Client: My target is a glutaredoxin domain-containing protein from Bacillota: MVTFYGSHICGGCREAKELFAQKGFSDFQFVEITESTDNLRAFLQLRDHREELRQAREAGMIGIPCFVREDGSITLEAADVLKEAGLGC

My starting design is a 67-residue minibinder: MKRVKKKLKKFKKMPSSGFMQDEYEIIEYLVEKADNDEEFDEEDLERLLDDLLDETKKVLKKMKKKS

Structure prediction before any mutation:
């Protein structure tokens, strides 16, 4: 199960949800970072410290959609998640 | 939230305010939730907004050097 940090406000996050639905991928937990301070702080711990999010920090972007795998590794690409689930073709 | 709202208004006045629209909308939404007595940390919001303002300034500076 992949943890999907994002927001309903974010166009890229909406596109990723639509792509997941289109490909039949449902093995994720969406975390809306604007819903609560707990959700926001959980994401900011990743954003402030993880190398995978360094480009977002340097570009002034929030860094969503952000996909955290069960082993704790991160990708910002929905396509990586689908490929790993065998749905990228 | 007074410092964050002031910075948000400053960003709205910048010529590139249509760029990074999703980031602006997310921060504005969070400020509105904080005004409704949510327990949002002003420092977290301010950090996100400062990053956005710094990048906008860098983009404007690069555009001036190219002209």
């Amino acid at each position: 199960m992949v943890t999907f940090y994002g927001s309903h406000i974010c166009g890229g996050c909406r596109e990723a949800k639509e792509l997941f639905a289109q490909k039949g991928f449902s093995d994720f937990q969406f975390v809306e970072i604007t819903e609560s301070t707990d959700n926001l702080r959980a994401f900011l711990q990743l954003r402030d410290h993880r190398e995978e999010l360094r480009q977002a920090r340097e570009a002034g972007m929030i860094g969503i959609p952000c996909f955290v795998r069960e082993d704790g590794s991160i990708t910002l690409e929905a396509a990586d998640v689908l490929k790993e689930a065998g749905l990228g073709c | 939230m007074k410092r964050v709202k002031k910075k948000l208004k400053k960003f709205k006045k910048m010529p590139s305010s249509g760029f990074m629209q999703d980031e602006y909308e997310i921060i504005e939404y969070l400020v509105e939730k904080a005004d409704n007595d949510e327990e949002f940390d002003e420092e977290d919001l301010e950090r996100l907004l400062d990053d956005l303002l710094d990048e906008t300034k860098k983009v404007l500076k690069k555009m001036k050097k190219k002209s």

Where does it sit?

Consultant: Its second helix lies against target Ile9, Cys10, Thr34 and Ile62. A loop meets target Thr37, and the third helix faces target Arg41, Leu44 and Arg47. Every structure and binding outcome here is a computational prediction, not a measurement.

Client: Call the best design so far the incumbent, and build each mutant on it. Does Glu23Trp with Asp41Tyr retain less affinity?

Consultant: Yes, less is predicted. Binder Glu23 rests against target Met61 and Ile62, while binder Asp41 only grazes target Arg41. The mutant cannot be placed reliably, so neither replacement can be singled out.

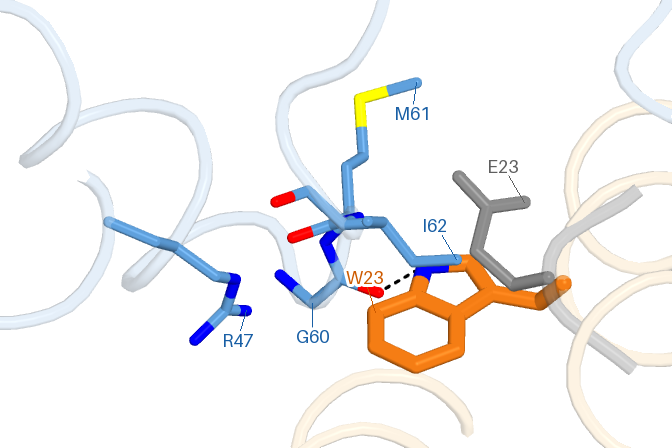
Glu23Trp near target Met61 and Ile62, with the old side chain gray, the new one orange and target residues blue. Here and below, any dashes link polar atoms that lie close in one sampled model; the discussion ignores those that don't recur across predictions.

Client: Does Ile26His with Lys33Arg and Glu39Gln show enhanced affinity?

Consultant: No, predicted affinity is diminished, and the pose is uncertain. The original residues meet target Ile9 and Ile62, Thr34, and Thr37 respectively. Polar histidine may fit poorly between the target's isoleucines.

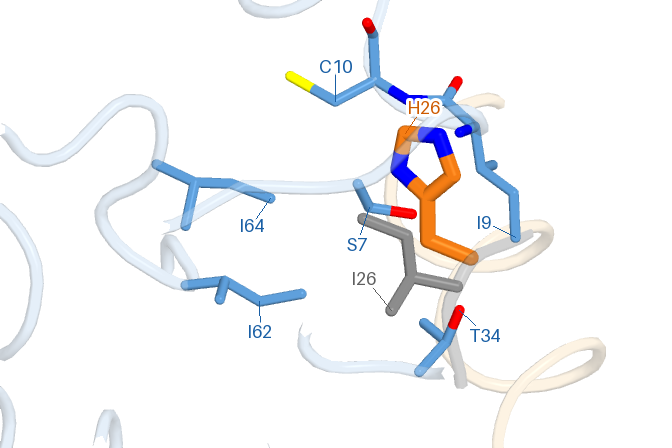
Ile26His laid onto the earlier pose, near target Ile9 and Ile62.

Client: Characterise the effect of Glu25Pro, Lys33Gly and Phe40Met.

Consultant: Unfavourable: modelled binding suffers, with no dependable pose. Proline and glycine could destabilise the second helix, and methionine removes the ring lying against target Ser36 and Thr37.

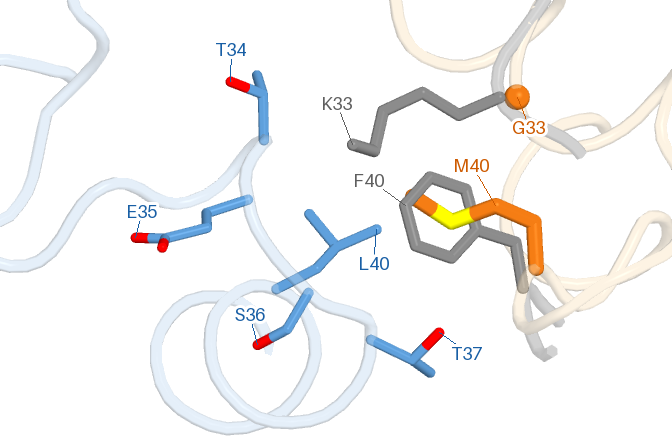
Phe40Met and Lys33Gly near target Thr34, Ser36 and Thr37.

Client: Does Lys33Tyr alone weaken or strengthen the grip?

Consultant: It weakens the predicted grip. The lysine leans on target Thr34, and a rigid ring may fit there less easily, though the mutant's placement is too doubtful to tell.

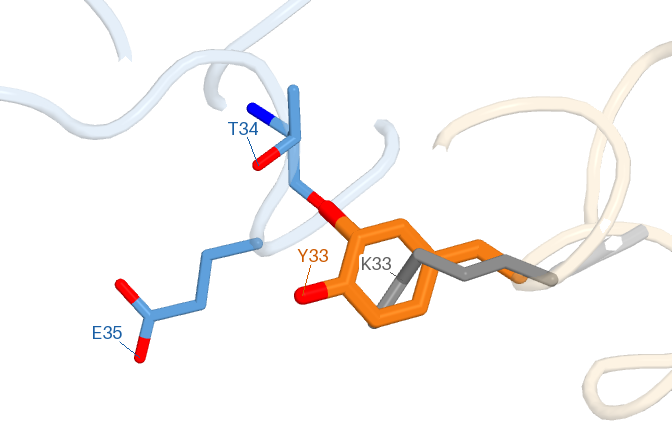
Lys33Tyr beside target Thr34 and Glu35.

Client: Give me a call on Met20Asn: keep, cut, or indifferent?

Consultant: Indifferent; computed binding is about flat, so the incumbent stays. Methionine nestles against target Gly60 and Met61, which asparagine merely brushes. A new hydrogen bond from binder Glu23 to the target's Ile62 backbone may compensate.

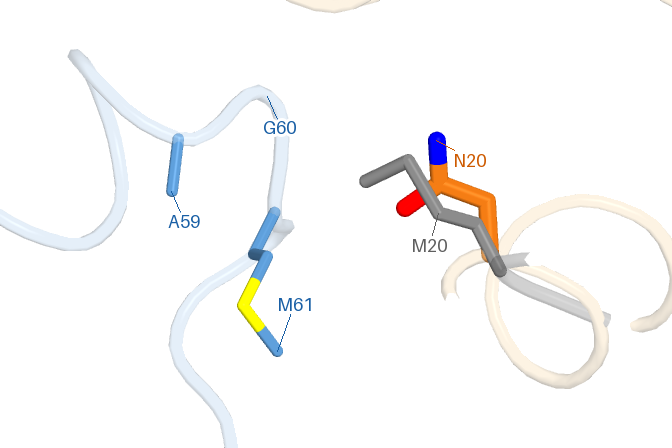
Met20Asn beside target Gly60 and Met61.

Client: Quick check on Asp44Leu: gain, loss, or wash?

Consultant: A predicted gain, making this the incumbent. On the third helix, aspartate forms a salt bridge with target Arg41 and touches target Leu44. Leucine gives up the bridge but packs against both, and against target Leu40. Covering this greasy patch is probably worth more than the charge pair.

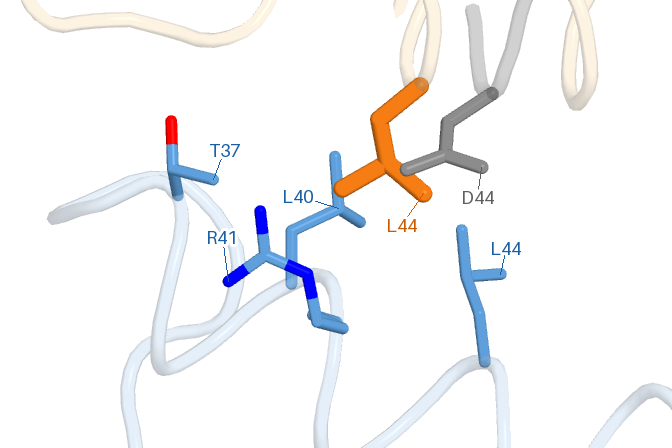
Asp44Leu among target Leu40, Arg41 and Leu44.

Client: Does Lys2Glu with Glu25Leu and Leu44Asp retain less affinity?

Consultant: Yes, it is expected to retain less. The restored aspartate touches target Leu44 but loses the packing on target Leu40 and Arg41. Binder positions 2 and 25 make little or no contact either way, so the reversal is the likely cause.

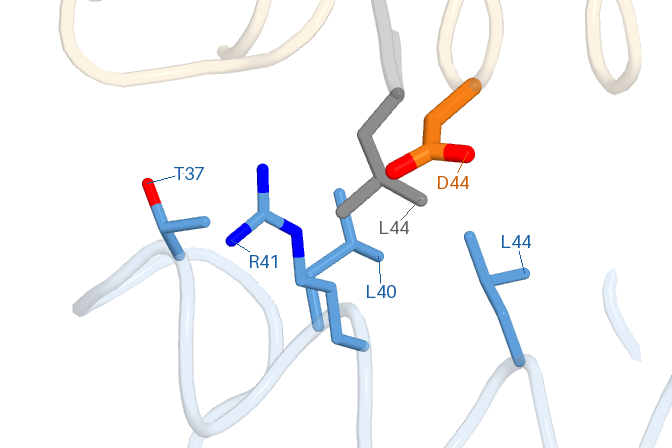
Leu44Asp among target Leu40, Arg41 and Leu44.

Client: Do Glu23Ile and Leu44Trp enhance affinity?

Consultant: No, predicted affinity is greatly diminished, with no trustworthy pose. Isoleucine cannot reproduce glutamate's hydrogen bond to the target's Ile62 backbone, and tryptophan may overfill the space leucine occupies.

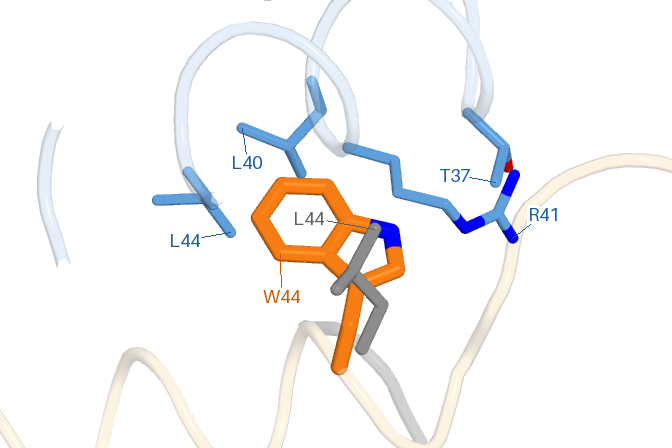
Leu44Trp laid onto the earlier pose, near target Leu40, Arg41 and Leu44.

Client: How would you characterise Leu30Arg?

Consultant: Strongly unfavourable: modelled binding suffers badly. This second-helix leucine sits against target Thr34 and Leu40. The mutant's position is unresolved, but burying a long, charged side chain there would probably be costly.

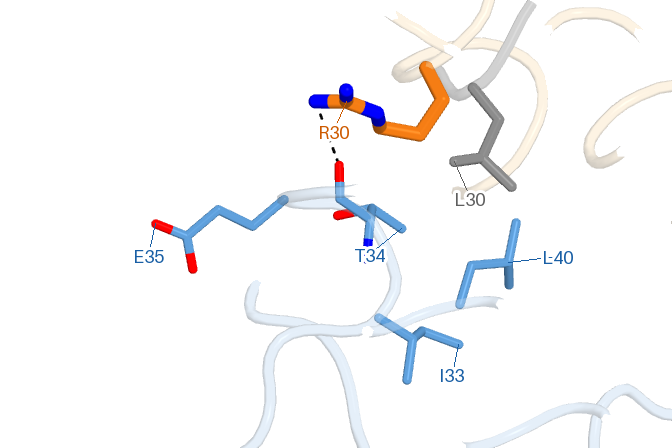
Leu30Arg near target Thr34 and Leu40.

Client: Does Pro15Thr weaken or strengthen the hold?

Consultant: It strengthens the predicted hold and is carried forward. Neither residue at this first-helix position steadily touches the target. Binder Met20 regains contacts with target Gly60 and Met61 that disappear with Asp44Leu, while binder Leu52 leaves that glycine. Removing proline may let the nearby loop settle differently.

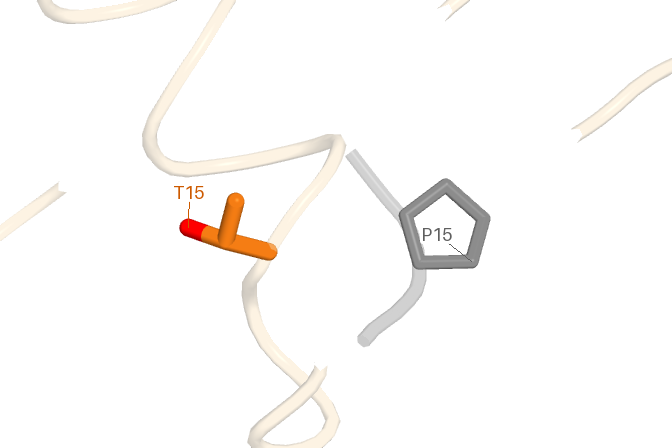
Pro15Thr, with the old binder laid onto the new pose and no target residue close enough to draw.

Client: Glu23Phe, Phe40Leu and Leu44Tyr: keep, cut, or indifferent?

Consultant: Cut; computed binding is far worse, and no convincing pose emerges. Phenylalanine cannot hydrogen-bond to target Ile62 as glutamate does, leucine offers less surface to target Thr37 and Leu40, and tyrosine may crowd target Leu44. Any of these could contribute.

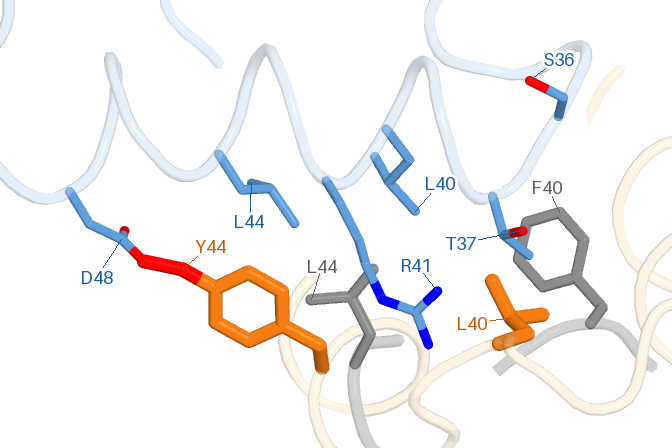
Leu44Tyr and Phe40Leu near target Thr37, Leu40 and Leu44.

Client: Asp22Glu, Tyr29His and Asp51Thr: gain, loss, or wash?

Consultant: A predicted gain, and all three join the incumbent. Binder Glu22 preserves the contact with target Cys10 and the hydrogen bond to the target's Gly11 backbone. Binder His29 still meets target Ile9 and Thr34. Binder position 51 surrenders its salt bridge to target Arg47, which now pairs with binder Glu55. Which replacement helps is unclear.

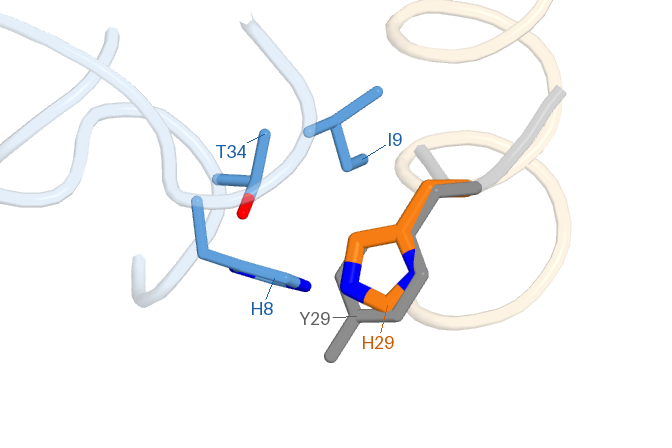
Tyr29His beside target His8, Ile9 and Thr34.

Client: Does Asn36Lys with Arg47Tyr and Glu55Gln retain less affinity?

Consultant: Yes, less in the prediction. Binder Gln55 turns the salt bridge with target Arg47 into a hydrogen bond. That may outweigh binder Tyr47's new packing and hydrogen bond with target Asp48. Binder position 36 has no steady contact either way.

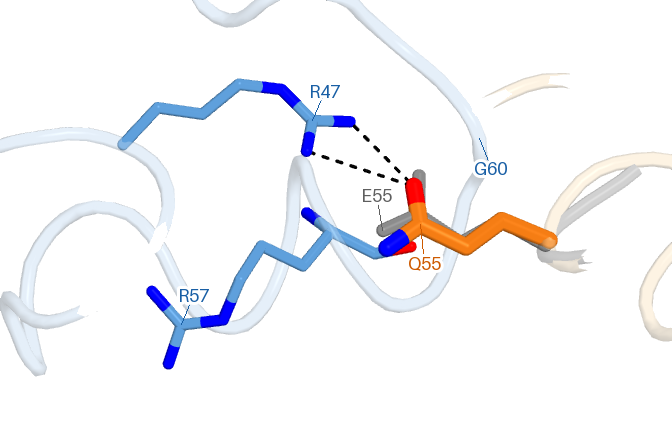
Glu55Gln near target Arg47 and Arg57.

Client: Do Lys6Arg, Met20Asn and Ser67Gln enhance affinity over the incumbent?

Consultant: Yes, predicted affinity is enhanced, and all three stay. Binder Asn20 trades methionine's packing for hydrogen bonds to the backbone of target Ala59 and Gly60; the other positions make no lasting contact. Since Met20Asn alone is neutral in the starting design, either its surroundings now suit it better or its companions contribute.

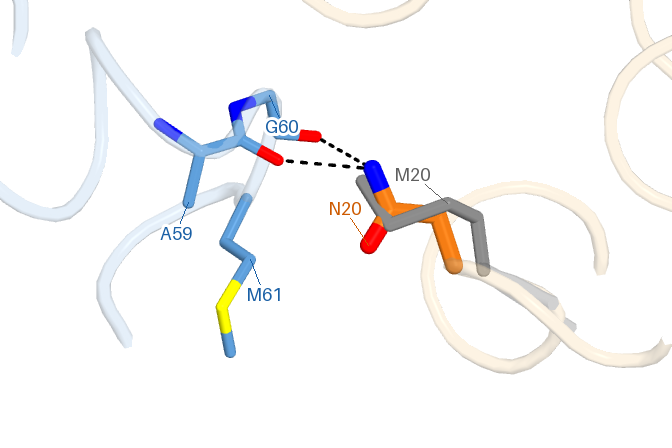
Met20Asn beside target Ala59, Gly60 and Met61.

Client: Characterise Glu25Ile with Phe40Leu and Leu52Val.

Consultant: Unfavourable: expected binding suffers. Binder Ile25 gains packing against target Ile9, but binder Leu40 loses target Thr37, and binder Val52 no longer reaches target Ile62. The smaller side chains plausibly loosen the interface.

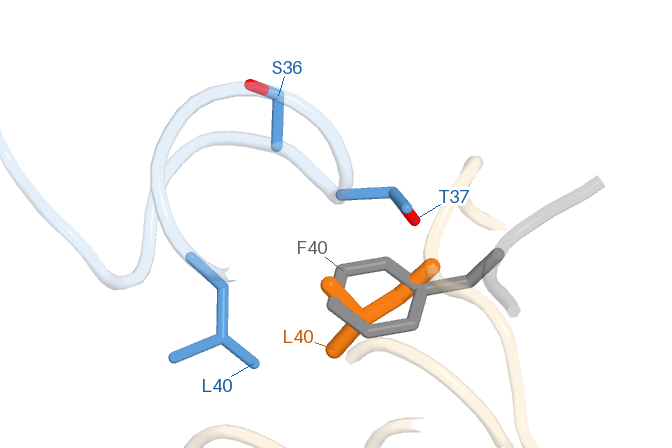
Phe40Leu near target Ser36, Thr37 and Leu40.

Client: Do Glu22Trp, Asp41Glu and Val59Ile weaken or strengthen the grip?

Consultant: They weaken the modelled grip sharply. Tryptophan lies across target Ile9, Cys10 and Gly11 but loses the hydrogen bond to that glycine's backbone. The other replacements preserve their contacts, making tryptophan the leading suspect.

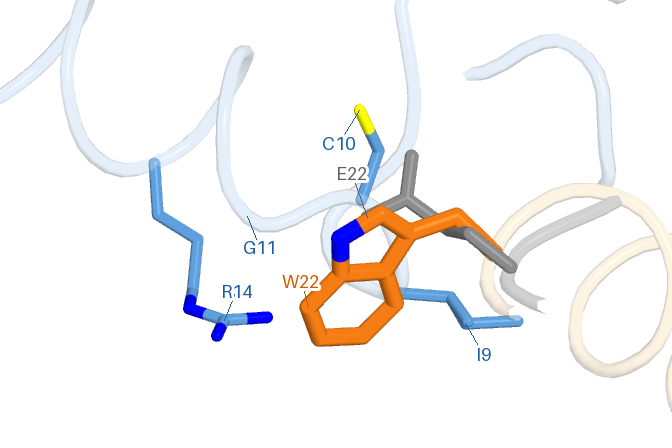
Glu22Trp beside target Ile9, Cys10 and Gly11.

Client: Your call on Ile26Ser, Lys33Asn and Phe40Asn: keep, cut, or indifferent?

Consultant: Cut; predicted binding falls steeply, leaving no reliable placement. Short polar side chains probably cannot replace the original packing against target Ile9, Ile62, Thr34, Ser36 and Thr37.

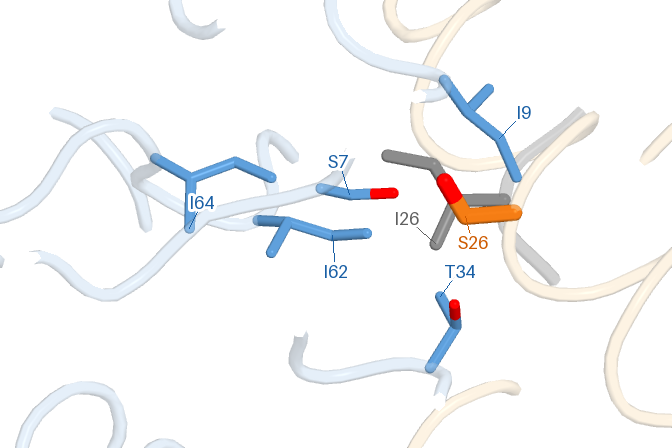
Ile26Ser laid onto the earlier pose, near target Ile9 and Ile62.

Client: Ser17Gly with Val59Ala: gain, loss, or wash?

Consultant: A computed gain, and both are kept. The binder's loop position 17 still lacks steady contact, its Ala59 meets target Ala59 as valine does, and its Glu55 leaves target Gly60. These contacts do not explain the improvement.

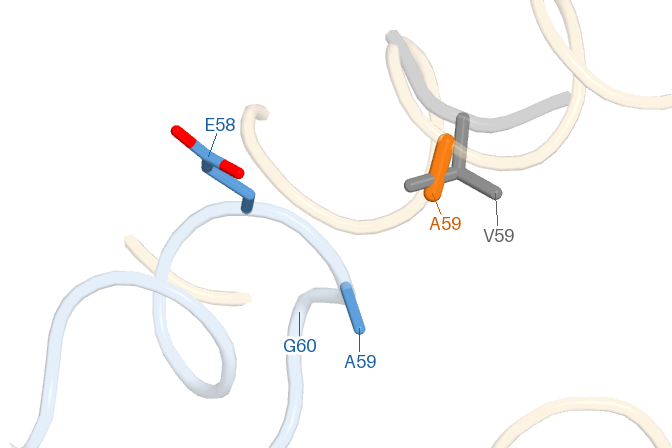
Val59Ala near target Glu58, Ala59 and Gly60.

Client: Which design is best overall?

Consultant: That mutant, which has a confidently modelled interface and is predicted to bind far better than the start: MKRVKRKLKKFKKMTSGGFNQEEYEIIEHLVEKADNDEEFDEELLERLLDTLLDETKKALKKMKKKQ

It carries Lys6Arg, Pro15Thr, Ser17Gly, Met20Asn, Asp22Glu, Tyr29His, Asp44Leu, Asp51Thr, Val59Ala and Ser67Gln.

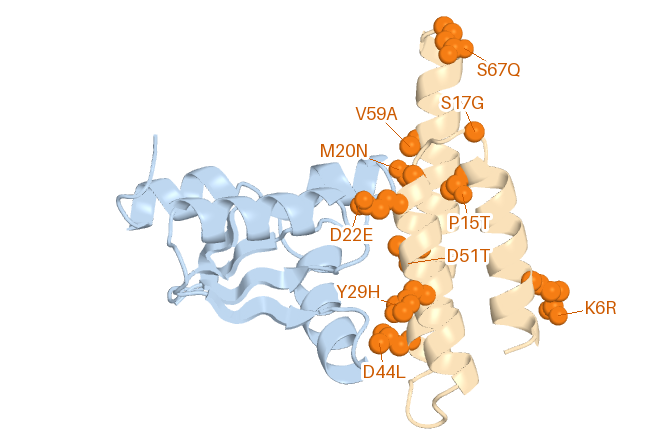
The final complex, with the target pale blue, the binder pale orange and side chains that differ from the start as orange spheres.

Client: What does this target want from a binder?

Consultant: The predictions favour a closely fitted hydrophobic centre. Single replacements support binder Leu30 and Leu44, both against target Leu40. Combined mutants suggest keeping binder Ile26 between target Ile9 and Ile62, binder Phe40 over target Ser36 and Thr37, and binder Leu52 against target Ile62.

Around that centre, they favour polar side chains with specific partners: binder Asn20, Glu22 and Glu23 hydrogen-bonding to the target's backbone, and binder Glu55 pairing with target Arg47, though this support comes from combined replacements. Flexible lysine suits binder position 33, beside target Thr34.

On the binder, they argue against arginine at 30, aspartate at 44 and tyrosine at 33, and more tentatively against bulky aromatics at 22, 23 or 44 and smaller side chains at 26, 40 or 52.